# A nanobody against a (2Fe-2S)-binding protein

Our target was a (2Fe-2S)-binding protein from Polyangiales, or possibly one domain of it. The site combined loops rich in cysteine and serine with a helix bearing acidic and small hydrophobic side chains.

Target sequence: MPEITFESHDGSQKKTVNAPDGGALADLIDDNSAPIPFSCRSASCATCHIEVLQGEDLLLPPEEDEKDVLDAVLSAPPRFRLACCAKLRPGDGKVTVRAQNEY

Starting nanobody: QVQLQESGGGLVQPGGSLTLSCAASGYTDGIFLMGWFRQAPGKENEGVAAIMLDYGRTTYADSVKGRFTISRDNAKDTVYLRMNSLKPEDTAIYYCASYKGIEGTHKHDKYWGQGTQVTVSS

Here is the predicted structure of the unmutated complex.
Amino acid sequence: MPEITFESHDGSQKKTVNAPDGGALADLIDDNSAPIPFSCRSASCATCHIEVLQGEDLLLPPEEDEKDVLDAVLSAPPRFRLACCAKLRPGDGKVTVRAQNEY
Amino acid sequence: QVQLQESGGGLVQPGGSLTLSCAASGYTDGIFLMGWFRQAPGKENEGVAAIMLDYGRTTYADSVKGRFTISRDNAKDTVYLRMNSLKPEDTAIYYCASYKGIEGTHKHDKYWGQGTQVTVSS
Repeated sequence: MPEITFESHDGSQKKTVNAPDGGALADLIDDNSAPIPFSCRSASCATCHIEVLQGEDLLLPPEEDEKDVLDAVLSAPPRFRLACCAKLRPGDGKVTVRAQNEY
Repeated sequence: QVQLQESGGGLVQPGGSLTLSCAASGYTDGIFLMGWFRQAPGKENEGVAAIMLDYGRTTYADSVKGRFTISRDNAKDTVYLRMNSLKPEDTAIYYCASYKGIEGTHKHDKYWGQGTQVTVSS
């Protein structure tokens, strides 16, 4: 059952979610009040920029628009992702992501 | 529907300074990220700096950190790249890019300027 931990930029806040069916990180973050900031939600800003500290393989690969924004902010998958675009695979494992921006 | 116009390029001696600007016009609502890329002859396009327009956070390539500063005007439709301590390796065509979100999707339109030449030579 994938377990995902969302960490704030400075690491002071953490939220761990069990998501047996996987799902969009944006939904998991919203439903659980996880400490990852959003603004555009349309792959046109980088507010939801995250570093994947653990479990990169448990996220579905990024599509073109996500890659474009990561490239613009001098970043790259799979280590870095946009939480508004990322989706968690169903199954077993642990994922940890950390916000690159603060509210 | 969005036009980007770069300016400020030119010839400068090593150690010199230039400031590039990029003005966005047209239907600019929904642009929250702008950045600079550069392409030297025979090399691939590379990212230089980016700014999140509402948030103000900036990102820089390691090769330009401490020398280049990206900023924006109060209206958030113009970004600047202040380049100090210029080196011959900074010689390139500099391009501005912007990313406009498509409402209701996780997709964007990407816009490029025409480019402005920066040449650093003694």

Residues are numbered sequentially along each chain, not by an antibody scheme. Each variant was made from the best design so far and compared with it. All structures and outcomes here were predicted by a model, and none was measured.

## Lys107Arg

The first change, Lys107Arg in CDR3, left the ranking about the same. Lysine had formed a salt bridge with target Glu63, whereas arginine formed one with Asp65. One acidic partner apparently substituted for another, and lysine stayed.

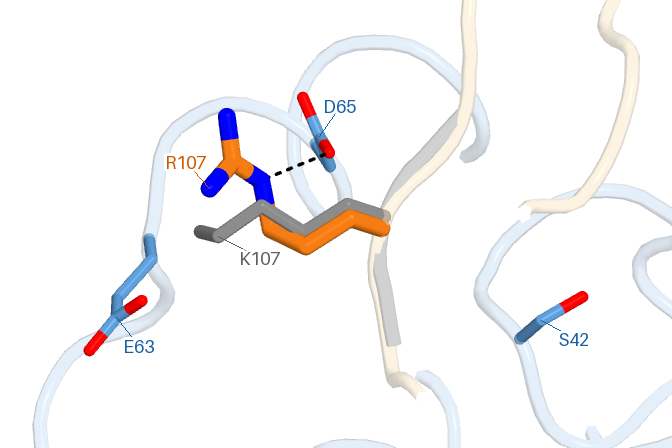
Lys107Arg beside target Ser42, Glu63 and Asp65, with the old side chain gray, the new one orange and target residues blue. Throughout, dashed lines are the polar contacts of just the one model drawn; the text counts only contacts that most of the models share.

## Met52Glu

Met52Glu in CDR2 ranked higher and was carried forward. Methionine had rested against target Ala46, Thr47 and Asn101. Glutamate still touched Ala46 and added hydrogen bonds to its backbone and to Thr47, while binder Phe32 gained contact with target Ser44. This loop seemed to reward a side chain that could accept hydrogen bonds.

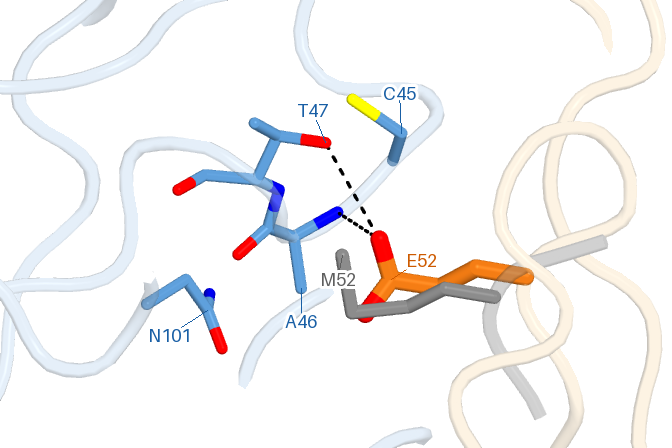
Met52Glu with target Cys45, Ala46, Thr47 and Asn101.

## Leu33Gln

Leu33Gln in CDR1 scored far below the best design so far. Leucine had lain against Val69 and Val73 on the target helix. The variant could not be placed reliably, so its contacts were uncertain, but a polar amide probably suited those valines poorly.

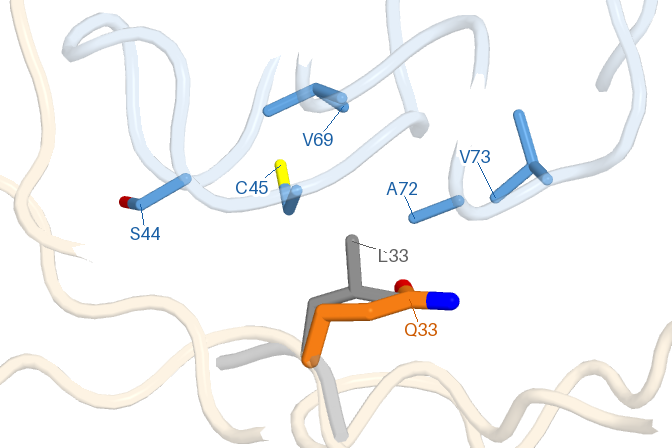
Leu33Gln, laid onto the earlier design's pose, near target Cys45, Val69 and Val73.

## Leu33Phe

Leu33Phe was a far poorer predicted binder. Again, no dependable arrangement of the complex emerged. Hydrophobicity alone was apparently insufficient, and a rigid ring may not have fitted where leucine met the target's valines.

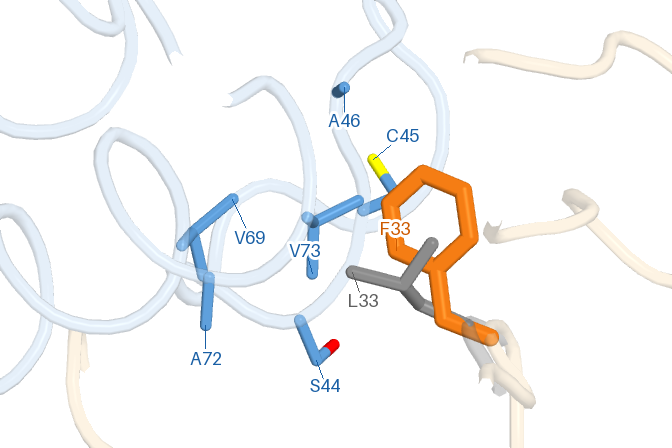
Leu33Phe near target Cys45, Val69, Ala72 and Val73.

## Ile102Leu and Lys110Arg

Together, the CDR3 changes Ile102Leu and Lys110Arg ranked lower. Binder position 102 still only grazed the target, and arginine preserved the salt bridge to target Asp68. Elsewhere, amid other gains and losses, binder Glu52 lost its hydrogen bond to the target's Ala46 backbone. Neither change could be blamed individually.

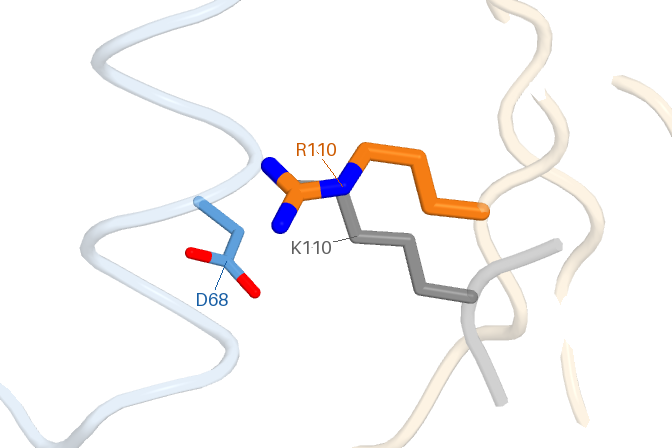
Lys110Arg with target Asp68.

## Tyr55Gly and Thr59Met

In CDR2, Tyr55Gly with Thr59Met was predicted to destabilize the complex. Glycine gave up tyrosine's faint contacts with target Ser39 and Thr47. Threonine had touched target Val73 and Leu74, whereas methionine reached Val73 and Ala46. Either a looser binder loop or the altered packing might have been responsible.

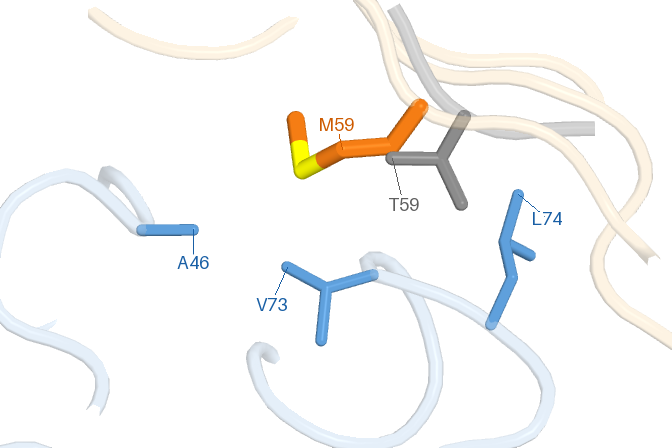
Thr59Met with target Ala46, Val73 and Leu74.

## Asp54Glu

The CDR2 variant Asp54Glu scored about level with the best design so far. The longer acid turned a glancing contact with target Ser39 into a hydrogen bond. Such a bond may gain little over bonding to water, and aspartate was retained.

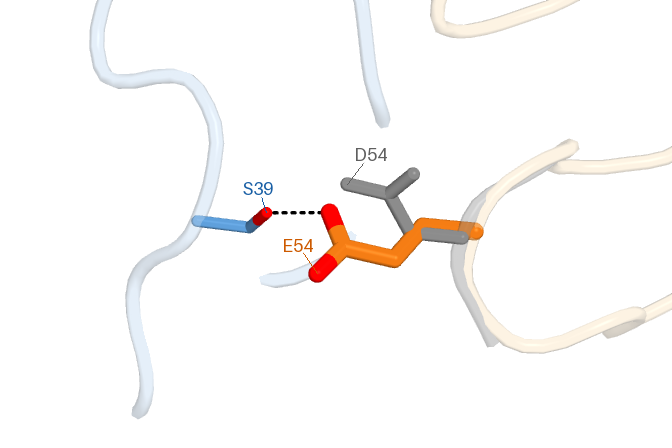
Asp54Glu with target Ser39.

## Tyr99Trp

Tyr99Trp in CDR3 made a poorer predicted binder. Both rings lay against target Ser44 and Ala72, but tryptophan exchanged packing against Asp68 for a hydrogen bond. Binder Glu52 lost its bond to the target's Ala46 backbone, and binder Thr59 lost target Leu74. The larger ring perhaps disturbed the wider fit.

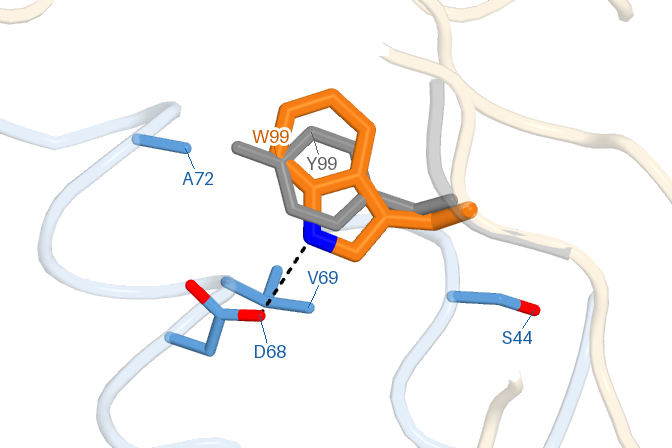
Tyr99Trp with target Ser44, Asp68, Val69 and Ala72.

## Gly101Pro and Lys110Arg

Gly101Pro with Lys110Arg, both in CDR3, scored above the best design so far, and both were kept. Glycine had only skimmed target Ser42 and Ser44, but proline settled against them. Arginine added packing to the salt bridge with target Asp68. Proline restricts the backbone and may have steadied the loop, though this variant could not separate the two changes.

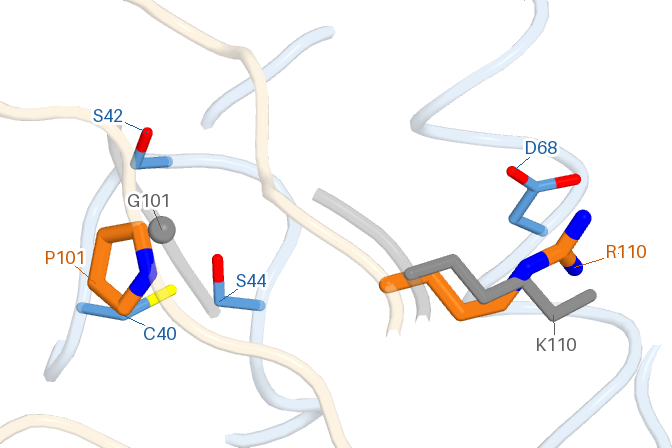
Gly101Pro and Lys110Arg with target Cys40, Ser42, Ser44 and Asp68.

## Phe32Tyr and Leu33Phe

The CDR1 pair Phe32Tyr and Leu33Phe ranked far lower. Binder Phe32 had covered target Ser39, Cys40, Ser44 and Cys45, while tyrosine retained only Cys40. The new ring at 33 kept target Cys45 and Val73 and added Ala72. Since Leu33Phe alone had already fared badly, tyrosine's share of the loss was unclear.

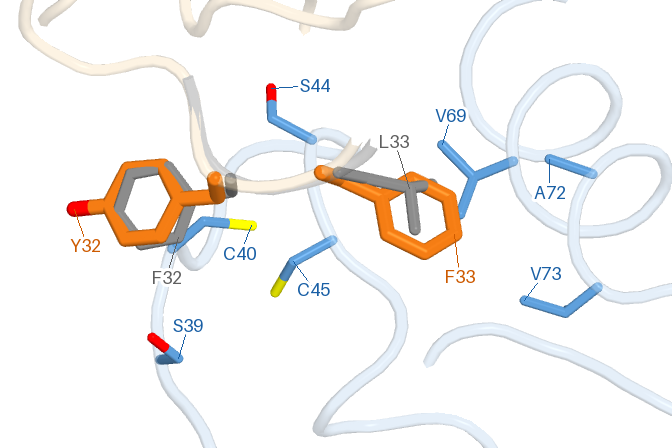
Phe32Tyr and Leu33Phe with target Ser39, Cys40, Ser44, Cys45, Ala72 and Val73.

## Glu52His and Thr59Leu

Combining Glu52His and Thr59Leu in CDR2 was predicted to destabilize the complex. Histidine bonded to the backbone of target Cys45 but lost glutamate's contact with Ala46 and hydrogen bonds to Thr47. Leucine kept target Val73 but, like methionine earlier, lost Leu74. Either loss could have mattered.

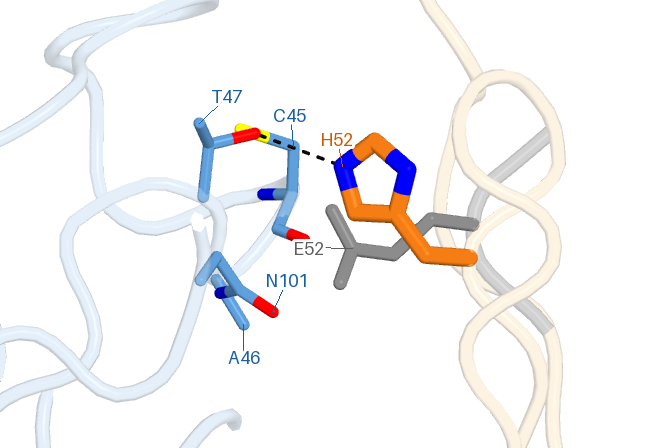
Glu52His with target Cys45, Ala46, Thr47 and Asn101.

## Arg57Val

Arg57Val in CDR2 scored below the best design so far. Arginine had hydrogen-bonded to target Thr47 and Asn101, whereas valine scarcely reached Asn101. Bridging these target loops probably called for a long, polar side chain.

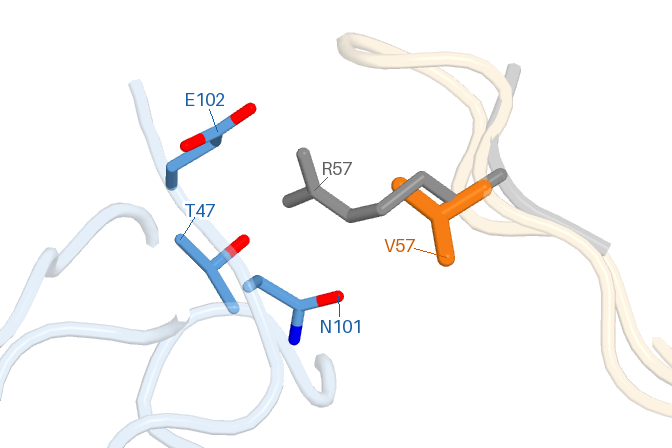
Arg57Val with target Thr47, Asn101 and Glu102.

## Leu33Val

Back in CDR1, Leu33Val gave a far poorer predicted binder. The shorter side chain kept target Cys45 but no longer reached Val73, and binder Glu52 lost its hydrogen bonds to target Thr47. Alongside glutamine and phenylalanine, this suggested a need for leucine's length and shape as well as its hydrophobicity.

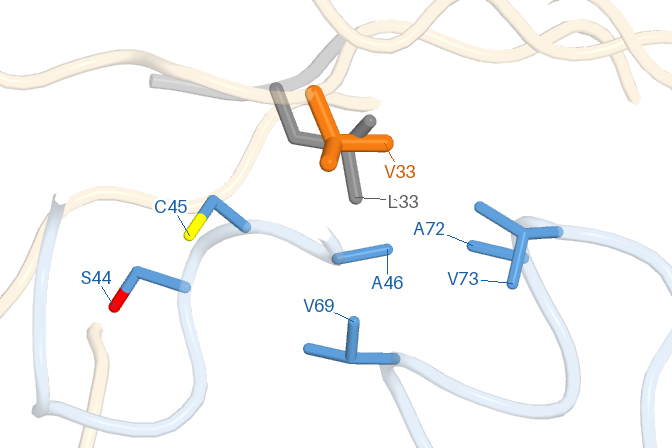
Leu33Val with target Cys45, Val69 and Val73.

## Leu53Phe and Ile102Leu

With Leu53Phe in CDR2 and Ile102Leu in CDR3, the variant ranked higher and became the best design so far. Before and after, binder position 53 had no consistent target contact, and 102 merely brushed target Ser42, so their own contacts did not explain the gain. The effect may have been indirect: binder Glu52 regained its bond to the target's Ala46 backbone, and the backbone of binder Lys100 bonded to target Ser44.

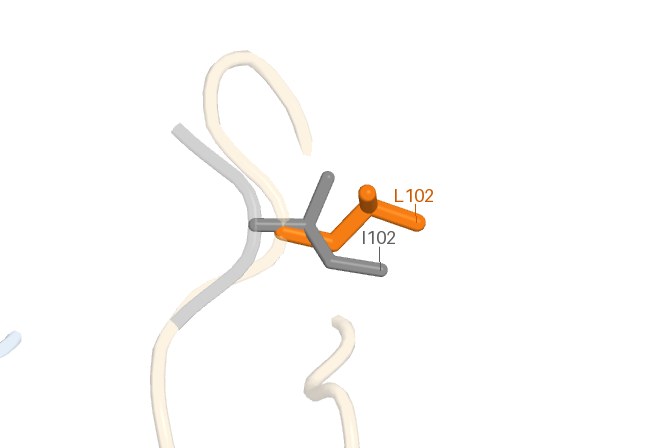
Ile102Leu, with no target residue close enough to be drawn.

## Glu52Met and Tyr99Trp

Glu52Met in CDR2, paired with Tyr99Trp in CDR3, ranked far lower. Methionine touched target Ala46 and Asn101 but forfeited the hydrogen bonds to the backbone of Ala46 and Thr47. Tryptophan kept tyrosine's packing partners and added a bond to target Asp68. The result agreed with the earlier single changes, which had favored glutamate and tyrosine.

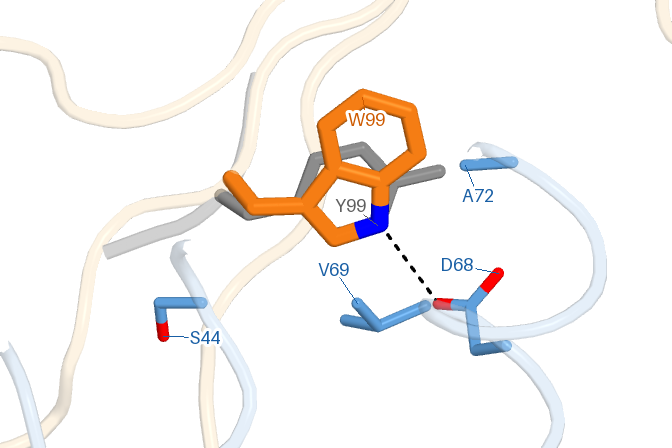
Tyr99Trp beside target Ser44, Asp68, Val69 and Ala72.

## Asp29Ser and Thr105Ser

Asp29Ser in CDR1 and Thr105Ser in CDR3 made no appreciable difference to the ranking, and neither was kept. Binder position 29 had no lasting target contact in either form. At 105, a backbone hydrogen bond to target Ser42 faded to a light touch, apparently at little cost.

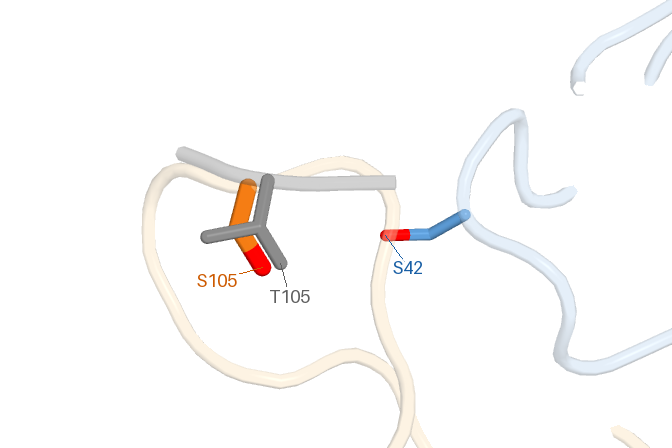
Thr105Ser with target Ser42.

## Pro101Gly

The CDR3 reversion Pro101Gly was predicted to destabilize the complex greatly. Close packing against target Ser42 and Ser44 dwindled, and the backbones of binder Lys100 and Thr105 lost their hydrogen bonds to those serines. This change isolated proline's contribution, which plausibly came from both direct contact and holding the loop in shape.

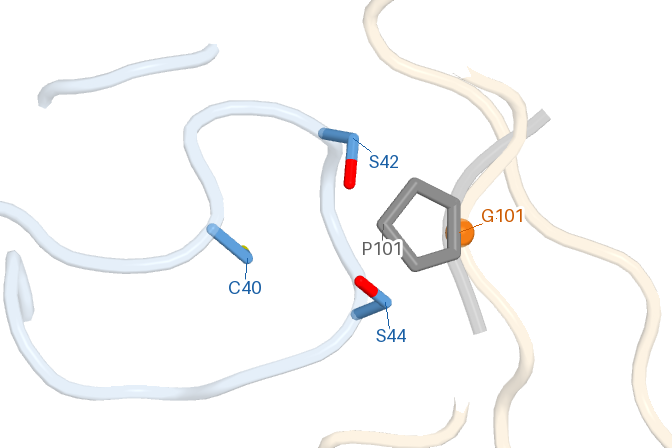
Pro101Gly with target Cys40, Ser42 and Ser44.

## The resulting design

The best design overall carried Met52Glu, Leu53Phe, Gly101Pro, Ile102Leu and Lys110Arg. It ranked far higher than the start, and its interface was predicted with confidence.

Final sequence: QVQLQESGGGLVQPGGSLTLSCAASGYTDGIFLMGWFRQAPGKENEGVAAIEFDYGRTTYADSVKGRFTISRDNAKDTVYLRMNSLKPEDTAIYYCASYKPLEGTHKHDRYWGQGTQVTVSS

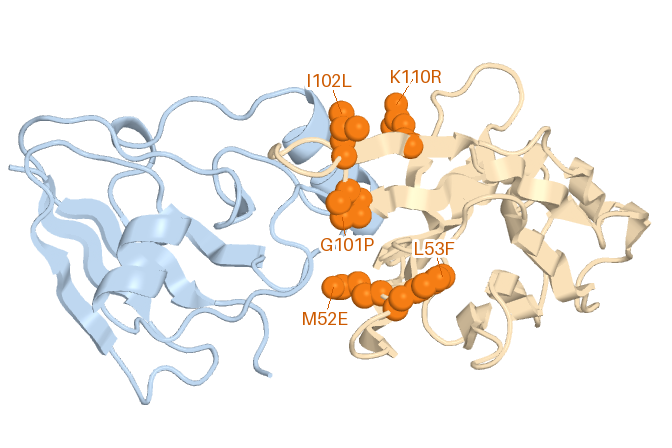
The final complex, with the target pale blue, the binder pale orange and side chains that differ from the start as orange spheres.

## What this target wanted

Along the target's cysteine-rich loop, the predictions favored binder Glu52 to accept hydrogen bonds from target Ala46 and Thr47, and a rigid Pro101 against target Ser42 and Ser44. Binder Phe32 laid an aromatic ring across the same loop, while the long, polar Arg57 reached target Asn101.

At the helix, they strongly favored binder Leu33 against target Val73, and preferred tyrosine to tryptophan at binder position 99. Binder Thr59 touched target Val73 and Leu74, although its replacements were tested only in pairs. Positive side chains at binder positions 107 and 110 met the target's acidic patch of Glu63, Asp65 and Asp68.

In the binder, the predictions argued against a polar, aromatic or shorter residue at 33, methionine at 52, valine at 57 and glycine at 101. An added hydrogen bond was no guarantee of a higher rank, so each change had to be judged by the fit of the whole interface.